Designing a minibinder against HypA

The target is the hydrogenase maturation factor HypA from Blastopirellula.

Target sequence: MHERSLAQALLNQIAEIANAHPASKVVVIRISIGLFSGVEPELFRMALETMVPDSPYHDAKIEMGVVEIEAHCPQCDHRFPVKAFSFTCPRCGGQDTSVVQGEDLVLESLVLEEEASCPTTT

Starting binder sequence: QKKKLSKKQKKKRRKNYLKQMKKFELLRQNLDNFEFEKGPYRVVPIGESGGIRRYEVILTGWRIRFNLDEDQ

In silico complex, binder last:
């Protein structure tokens, strides 16, 4: 399943950050999925929820957002939300527009926790 | 505004729609053809309670970007 391959890649990116903070644990994973990325958000969420329990982040909460499609009209230099896959510029009616947002899967943030304990060196 | 589109404008609209939807379908077919982009991150304290410190790691430019290879 393609979503599992992407989910593993995301977990590897999280691991890079987590390894830089070894006294902490990851408790929230925040991601966003662009509607023009080709990734089905529900399938990706299911892949992550299946894989996270078998990872070092097994207690982490997954917070997933969706990013709307936006396009740019070079005729009038206008950026607009794409509704119902209408790529027509709402300002000038131009048809030579291109998608400029919603093409990516983004790791937005993590929440880390660590214990604020004193060293025990008796 | 409620201007009706000319025949030429309707043809351009359909051409752009088909171009964008072809791009979208290629992305869906090539989900295994991606790059990892990384940028900076910063760590922000967001609280401390019960002997537990919390931090938010705010990432900029950390994304999976899908490569479109038109010769696939």
């Amino acid at each position: 399943m393609h979503e599992r391959s992407l989910a593993q890649a995301l977990l590897n990116q999280i691991a890079e950050i987590a390894n830089a903070h070894p006294a902490s644990k990851v408790v929230v994973i925040r991601i966003s999925i662009g509607l023009f990325s080709g990734v089905e958000p529900e399938l990706f969420r299911m892949a992550l929820e299946t894989m996270v329990p078998d990872s070092p982040y097994h207690d982490a909460k997954i917070e997933m957002g969706v990013v709307e499609i936006e396009a740019h009209c070079p005729q009038c230099d206008h950026r607009f939300p794409v509704k119902a896959f209408s790529f027509t510029c709402p300002r000038c009616g131009g048809q030579d527009t291109s998608v400029v947002q919603g093409e990516d899967l983004v790791l937005e943030s993590l929440v880390l926790e660590e214990e604020a304990s004193c060293p025990t060196t008796t | 505004q409620k201007k009706k589109l000319s025949k030429k404008q309707k043809k351009k609209r359909r051409k752009n729609y088909l171009k964008q939807m072809k791009k979208f379908e290629l992305l869906r077919q090539n989900l295994d053809n991606f790059e990892f982009e990384k940028g900076p991150y910063r760590v922000v304290p967001i609280g401390e309670s019960g002997g537990i410190r919390r931090y938010e790691v705010i990432l900029t430019g950390w994304r999976i970007r899908f490569n479109l290879d038109e010769d696939q």

All the structures and binding outcomes here are computed predictions, and none has been measured.

What happens when glutamate 48, in the binder's second strand, is changed to aspartate? Predicted binding is unchanged. Glu48 only grazes the target's Ala116, and the shorter Asp48 has no lasting contact, so there seems to be little to lose here. The starting design remains the running best.

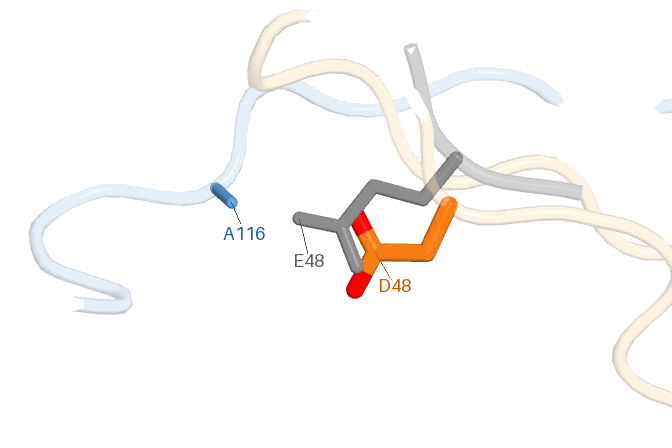
Glutamate 48 to aspartate beside the target's Ala116, with the old side chain in gray, the new one in orange and target residues in blue. Here and below, any dashes link polar atoms that lie close in one sampled model; the discussion ignores those that don't recur across predictions.

How does a mutant fare with both glutamine 20 to histidine, in the binder's helix, and tyrosine 55 to leucine, in its third strand? Predicted affinity stays about level. His20 keeps the packing against the target's Phe87, also touches Ser98, and hydrogen bonds to the backbone of Thr97. Leu55 loses tyrosine's hydrogen bond to the target's Glu114, but still rests against it and keeps the backbone pairing with Leu112. Neither substitution is carried forward.

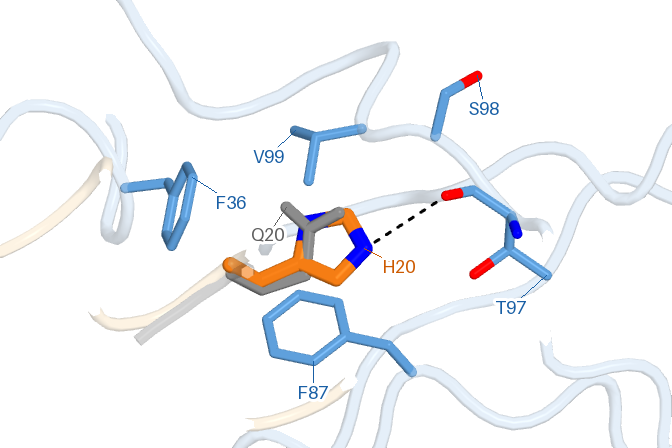
Glutamine 20 to histidine, with the target's Phe36, Phe87, Thr97, Ser98 and Val99.

What about glutamine 20 to tyrosine together with tryptophan 62 to isoleucine, in the fourth strand? This mutant is expected to be a much weaker binder and is dropped. Tyr20 lies against the target's Phe36 and Phe87 and hydrogen bonds to the Thr97 backbone. Trp62 covers the target's Gln13, Ile17 and Leu107 and pairs with the Leu107 backbone, whereas Ile62 just brushes this patch and loses the pairing. The binder's Asn16, Tyr17 and Leu27 also lose contacts, though Arg28 and Tyr55 gain some. Removing the broad tryptophan ring is a plausible cause, but the bulkier Tyr20 could share the blame.

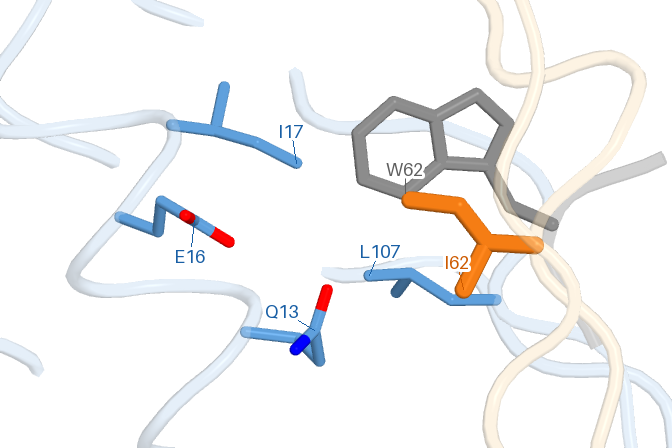
Tryptophan 62 to isoleucine, with the target's Gln13, Glu16, Ile17 and Leu107.

Does arginine 13 to lysine, in the helix, make a difference? The model sees essentially none. Both side chains are long and positively charged, and both lean on the target's Gln95, so lysine appears to do the same job. The running best keeps Arg13.

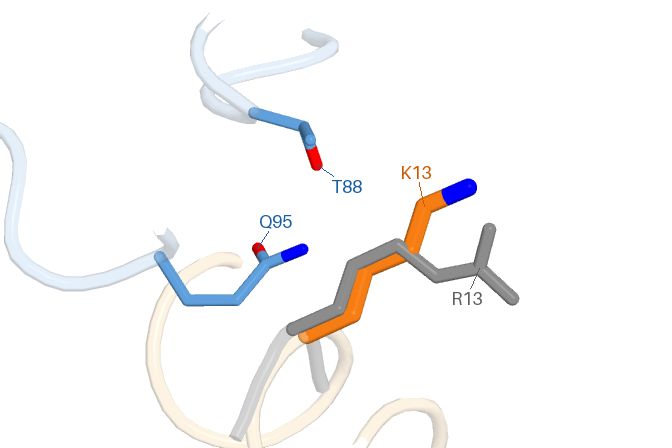
Arginine 13 to lysine, with the target's Thr88 and Gln95.

Further along the helix, what does phenylalanine 24 to tyrosine do? It leaves predicted binding about where it was. Either ring sits against the target's Phe36 and Gly38, which suggests the added hydroxyl is tolerated. The binder's Arg28 picks up a hydrogen bond to the backbone of the target's Gly38, with no evident benefit. Phe24 stays.

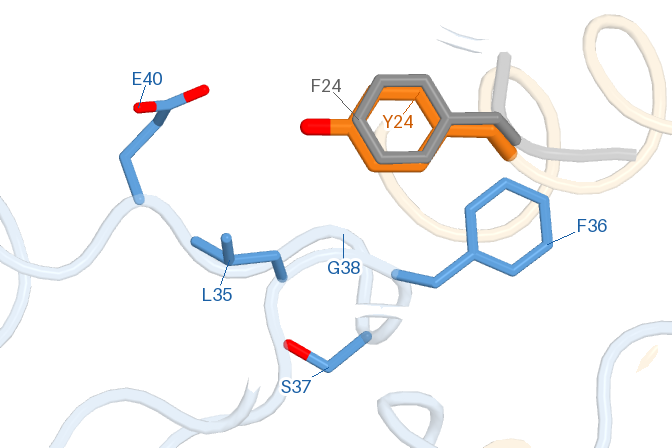
Phenylalanine 24 to tyrosine, with the target's Leu35, Phe36, Ser37, Gly38 and Glu40.

What follows from lysine 12 to alanine, also in the helix? Predicted affinity holds steady. Alanine still touches the target's Gln95, so the length and charge of lysine seem to add little. The substitution is not kept.

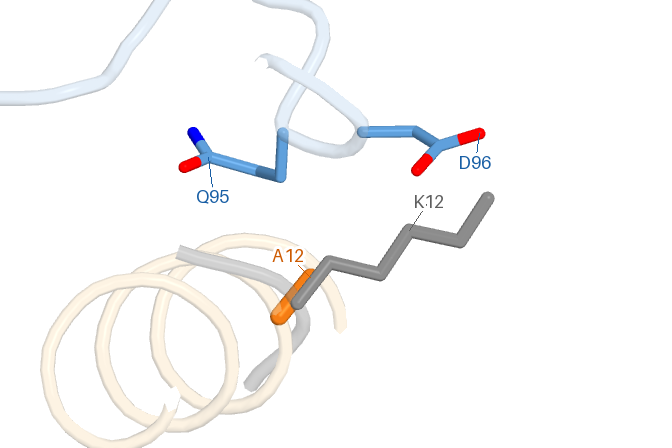
Lysine 12 to alanine, with the target's Gln95 and Asp96.

What if arginine 28 to lysine, in the helix, is combined with leucine 31 to glutamine, in the loop that follows? Predicted binding is improved, and this mutant becomes the running best. Lys28 rests on the target's Gly38 as arginine did. Leu31 offers only packing, against the target's His2, Leu6 and Gly38, while Gln31 packs against His2 and Val39 and hydrogen bonds to His2 and the Gly38 backbone. Nearby, the binder's Leu27 shifts from the target's Ser37 to Phe36, and the binder's Asp32 gives up its hydrogen bond to His2. An amide plausibly suits the exposed backbone of this target loop, though the gain belongs to the pair of substitutions.

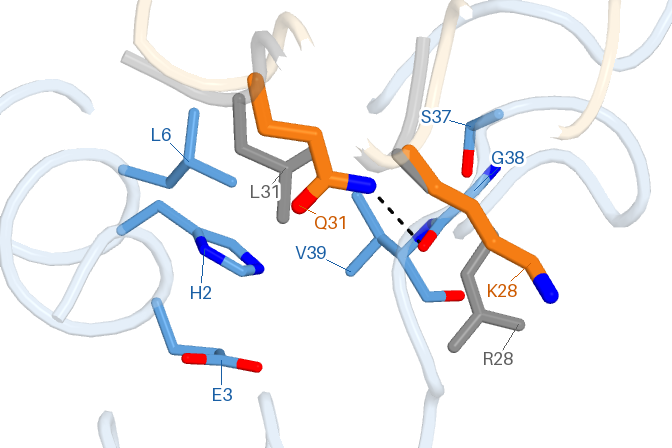
Leucine 31 to glutamine and arginine 28 to lysine, with the target's His2, Glu3, Leu6, Ser37, Gly38 and Val39.

How does the new running best respond to arginine 53 to asparagine, in the third strand? Its predicted affinity hardly moves. Asn53 loses the salt bridge to the target's Glu114, but keeps the backbone hydrogen bond to it and touches Ala116. The strand pairing may matter more here than the charge. Arg53 is retained.

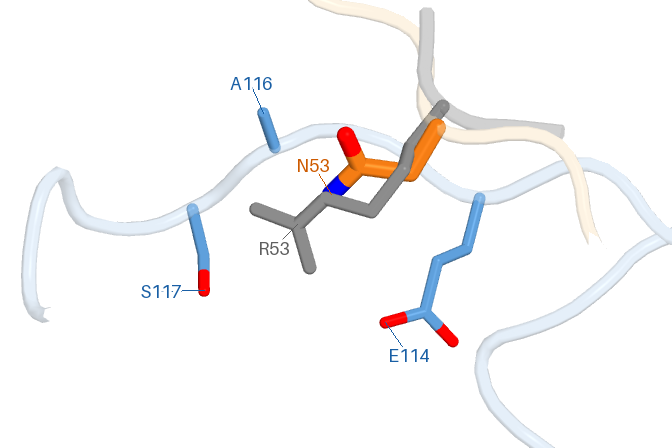
Arginine 53 to asparagine, with the target's Glu114, Ala116 and Ser117.

In the same strand, what is the effect of isoleucine 58 to arginine? The mutant is about as likely to bind, by the model, and is set aside. Ile58 skims the target's Glu108 and Ser109, and Arg58 skims only Glu108, forming no salt bridge despite the opposite charges. Elsewhere, the binder's Asp32 regains its hydrogen bond to the target's His2, and the binder's Glu56 loses one to the target's Ser109.

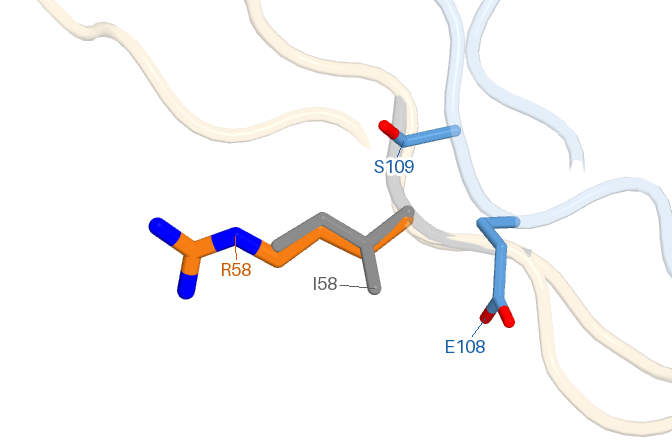
Isoleucine 58 to arginine, with the target's Glu108 and Ser109.

And next door, leucine 59 to valine? This substitution is predicted to weaken binding, so Leu59 stays. Leucine reaches across the target's Ile17, Leu107, Glu108 and Ser109. Valine keeps the backbone pairing with Glu108 and still touches Leu107, but falls short of Ile17 and Ser109. The likely lesson is that this position needs enough hydrophobic reach to span from the target's strand to its helix.

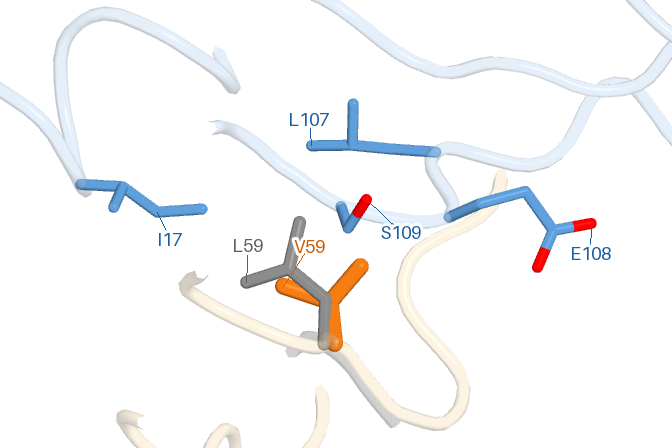
Leucine 59 to valine, with the target's Ile17, Leu107, Glu108 and Ser109.

What comes of phenylalanine 36 to aspartate, in the binder's first strand? Predicted binding is much the same. The ring lies against the target's Leu10 and Gln13, while aspartate makes only glancing contact with Ala9 and Gln13. New contacts from the binder's Phe34, Glu37 and Trp62 to the target's Ser5, Gln13 and Glu16, respectively, may compensate, although the binder's Ile64 loses touch with the target's Leu6. The running best keeps its phenylalanine.

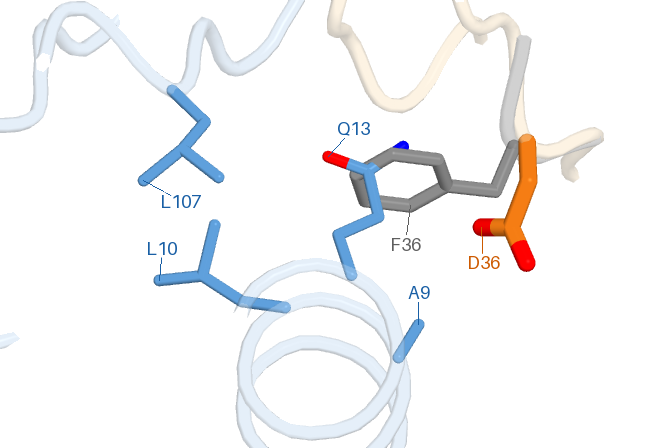
The binder's phenylalanine 36 to aspartate, with the target's Ala9, Leu10, Gln13 and Leu107.

How does glycine 51 to leucine, in the loop before the third strand, turn out? There is no real change in predicted affinity. Both residues hydrogen bond to the target's Ala116 from backbone to backbone, which needs no particular side chain. The binder's Arg53 loses its salt bridge to the target's Glu114, again without apparent cost. Gly51 remains.

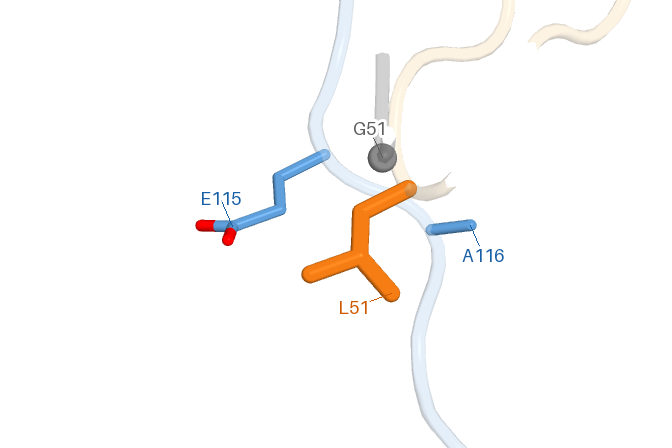
Glycine 51 to leucine, with the target's Glu115 and Ala116.

Back in the helix, what does lysine 23 to arginine bring? Predicted affinity increases, and the mutant takes over as the running best. Arg23 keeps the salt bridge to the target's Glu103 but not lysine's packing on the target's Phe36. The binder's Leu27 now also touches Glu103, its Gln31 hydrogen bonds to the target's Ser37 backbone, and its Phe34 meets the target's Ser5, while its Phe24 leaves the target's Phe85. Arginine's flat guanidinium group pairs well with a carboxylate and may help seat the helix, but its own contacts do not fully explain the gain.

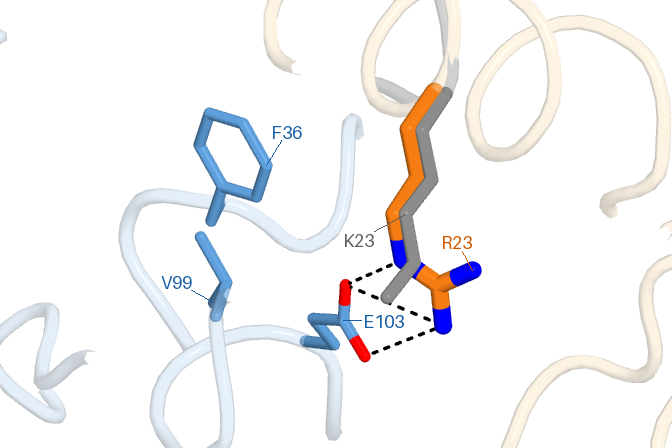
Lysine 23 to arginine, with the target's Phe36, Val99 and Glu103.

What happens with isoleucine 64 to valine, in the fourth strand? Predicted binding is reduced, and Ile64 is kept. Valine has the same partners, packing against the target's Leu6 and Leu105 and pairing with the Leu105 backbone. However, the binder's Phe36 and Trp62 both lose their packing on the target's Leu107. One inference is that a side chain shorter by a carbon loosens the surrounding hydrophobic cluster.

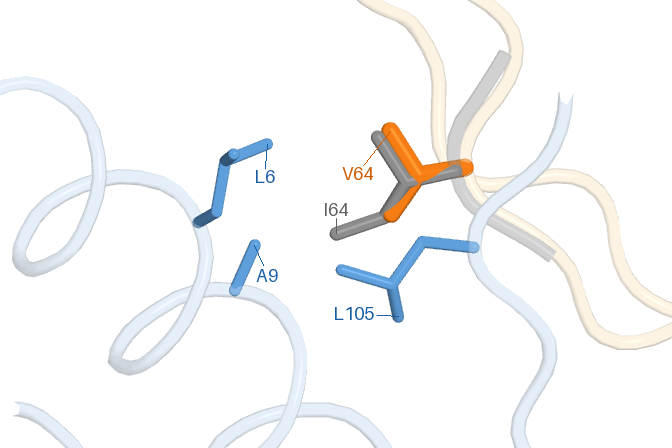
Isoleucine 64 to valine, with the target's Leu6, Ala9 and Leu105.

What does the model make of glutamine 31 to valine? The mutant is less likely to bind, by the model, so Gln31 stays. Glutamine touches the target's His2 and Val39 and hydrogen bonds to the backbone of Ser37 and Gly38. Valine makes no stable contact, and the binder's Phe24 also slips off the target's Gly38. Since leucine did reach the target from here, valine probably lacks length as well as polar groups.

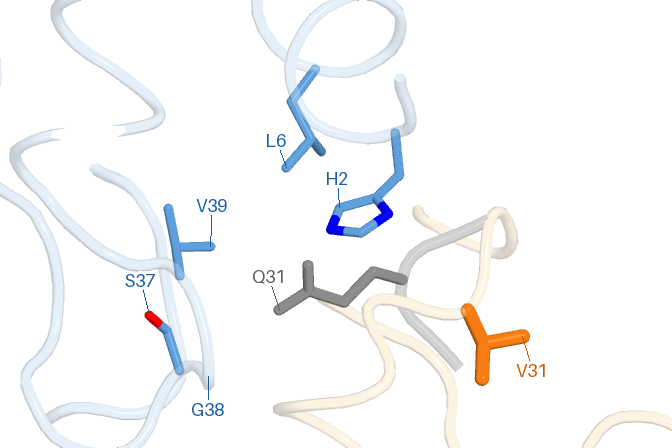
Glutamine 31 to valine, with the target's His2, Leu6, Ser37, Gly38 and Val39.

How does tyrosine 55 to leucine behave on its own? Predicted binding is unchanged. In the running best, Tyr55 hydrogen bonds to the target's Ser24 and lies against Leu112 and Glu114. Leu55 keeps only the Glu114 packing and the backbone pairing with Leu112, while the binder's Ile46 gains contact with the target's Val111. The ring and its hydroxyl appear dispensable, but the substitution is not adopted.

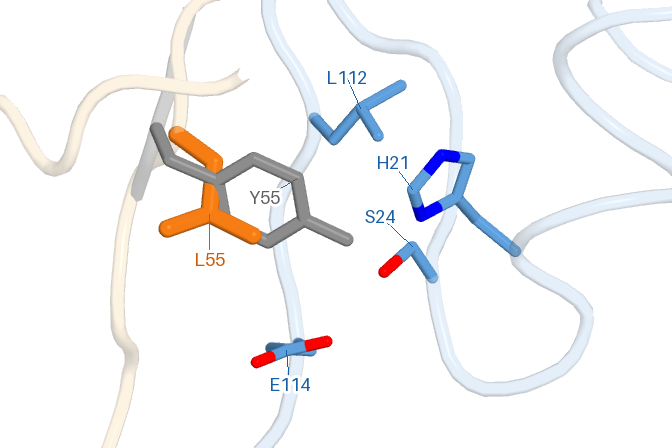
Tyrosine 55 to leucine, with the target's His21, Ser24, Leu112 and Glu114.

What if glutamine 20 to histidine and tyrosine 55 to leucine are paired again, now on this running best? Predicted affinity is once more about the same, and neither is kept. Gln20 already packs on the target's Phe87 and hydrogen bonds to the Thr97 backbone, so histidine adds only a touch on Ser98. Leu55 behaves as it does alone. The binder's Val57 gains packing on the target's Leu110, and its Gln31 loses packing on the target's Val39.

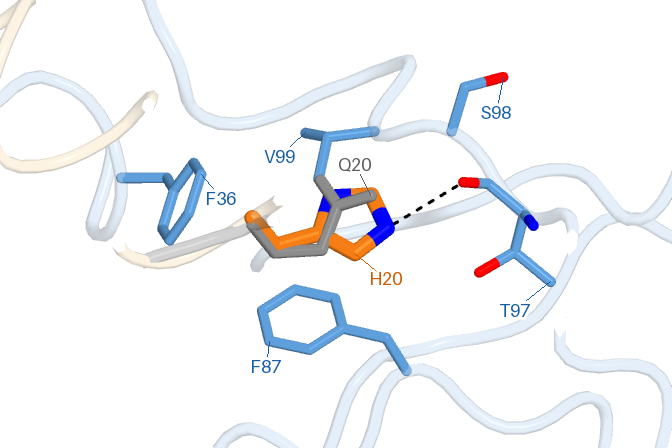
Glutamine 20 to histidine in the updated binder, with the target's Phe36, Phe87, Thr97, Ser98 and Val99.

The best design overall carries lysine 23 to arginine, arginine 28 to lysine and leucine 31 to glutamine. It is expected to be a stronger binder than the starting design, and its interface is modelled with confidence.

Final binder sequence: QKKKLSKKQKKKRRKNYLKQMKRFELLKQNQDNFEFEKGPYRVVPIGESGGIRRYEVILTGWRIRFNLDEDQ

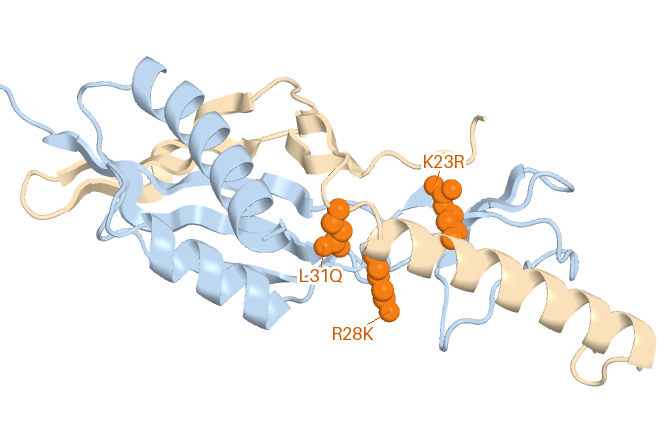
The whole final complex, with the target in pale blue, the binder in pale orange and the side chains that differ from the start as orange spheres.

The predictions favor a binder whose third and fourth strands pair with the target's backbone from Leu105 to Ala116 and cover the hydrophobic patch around the target's Leu6, Ile17, Leu105 and Leu107. Full-sized hydrophobic side chains suit this patch: Leu59, Ile64 and probably Trp62. At the target's loop from Ser37 to Val39, the predictions favor a long, hydrogen-bonding side chain such as Gln31, which arrived together with Lys28. Opposite the target's Glu103, they favor Arg23 over lysine.

The substitutions tried at binder positions 12, 13, 24, 36, 48, 51, 53, 55 and 58 make little predicted difference, even when a salt bridge or side-chain hydrogen bond is lost. What the predictions suggest avoiding is valine at binder position 31, 59 or 64, and the combination of Tyr20 with Ile62.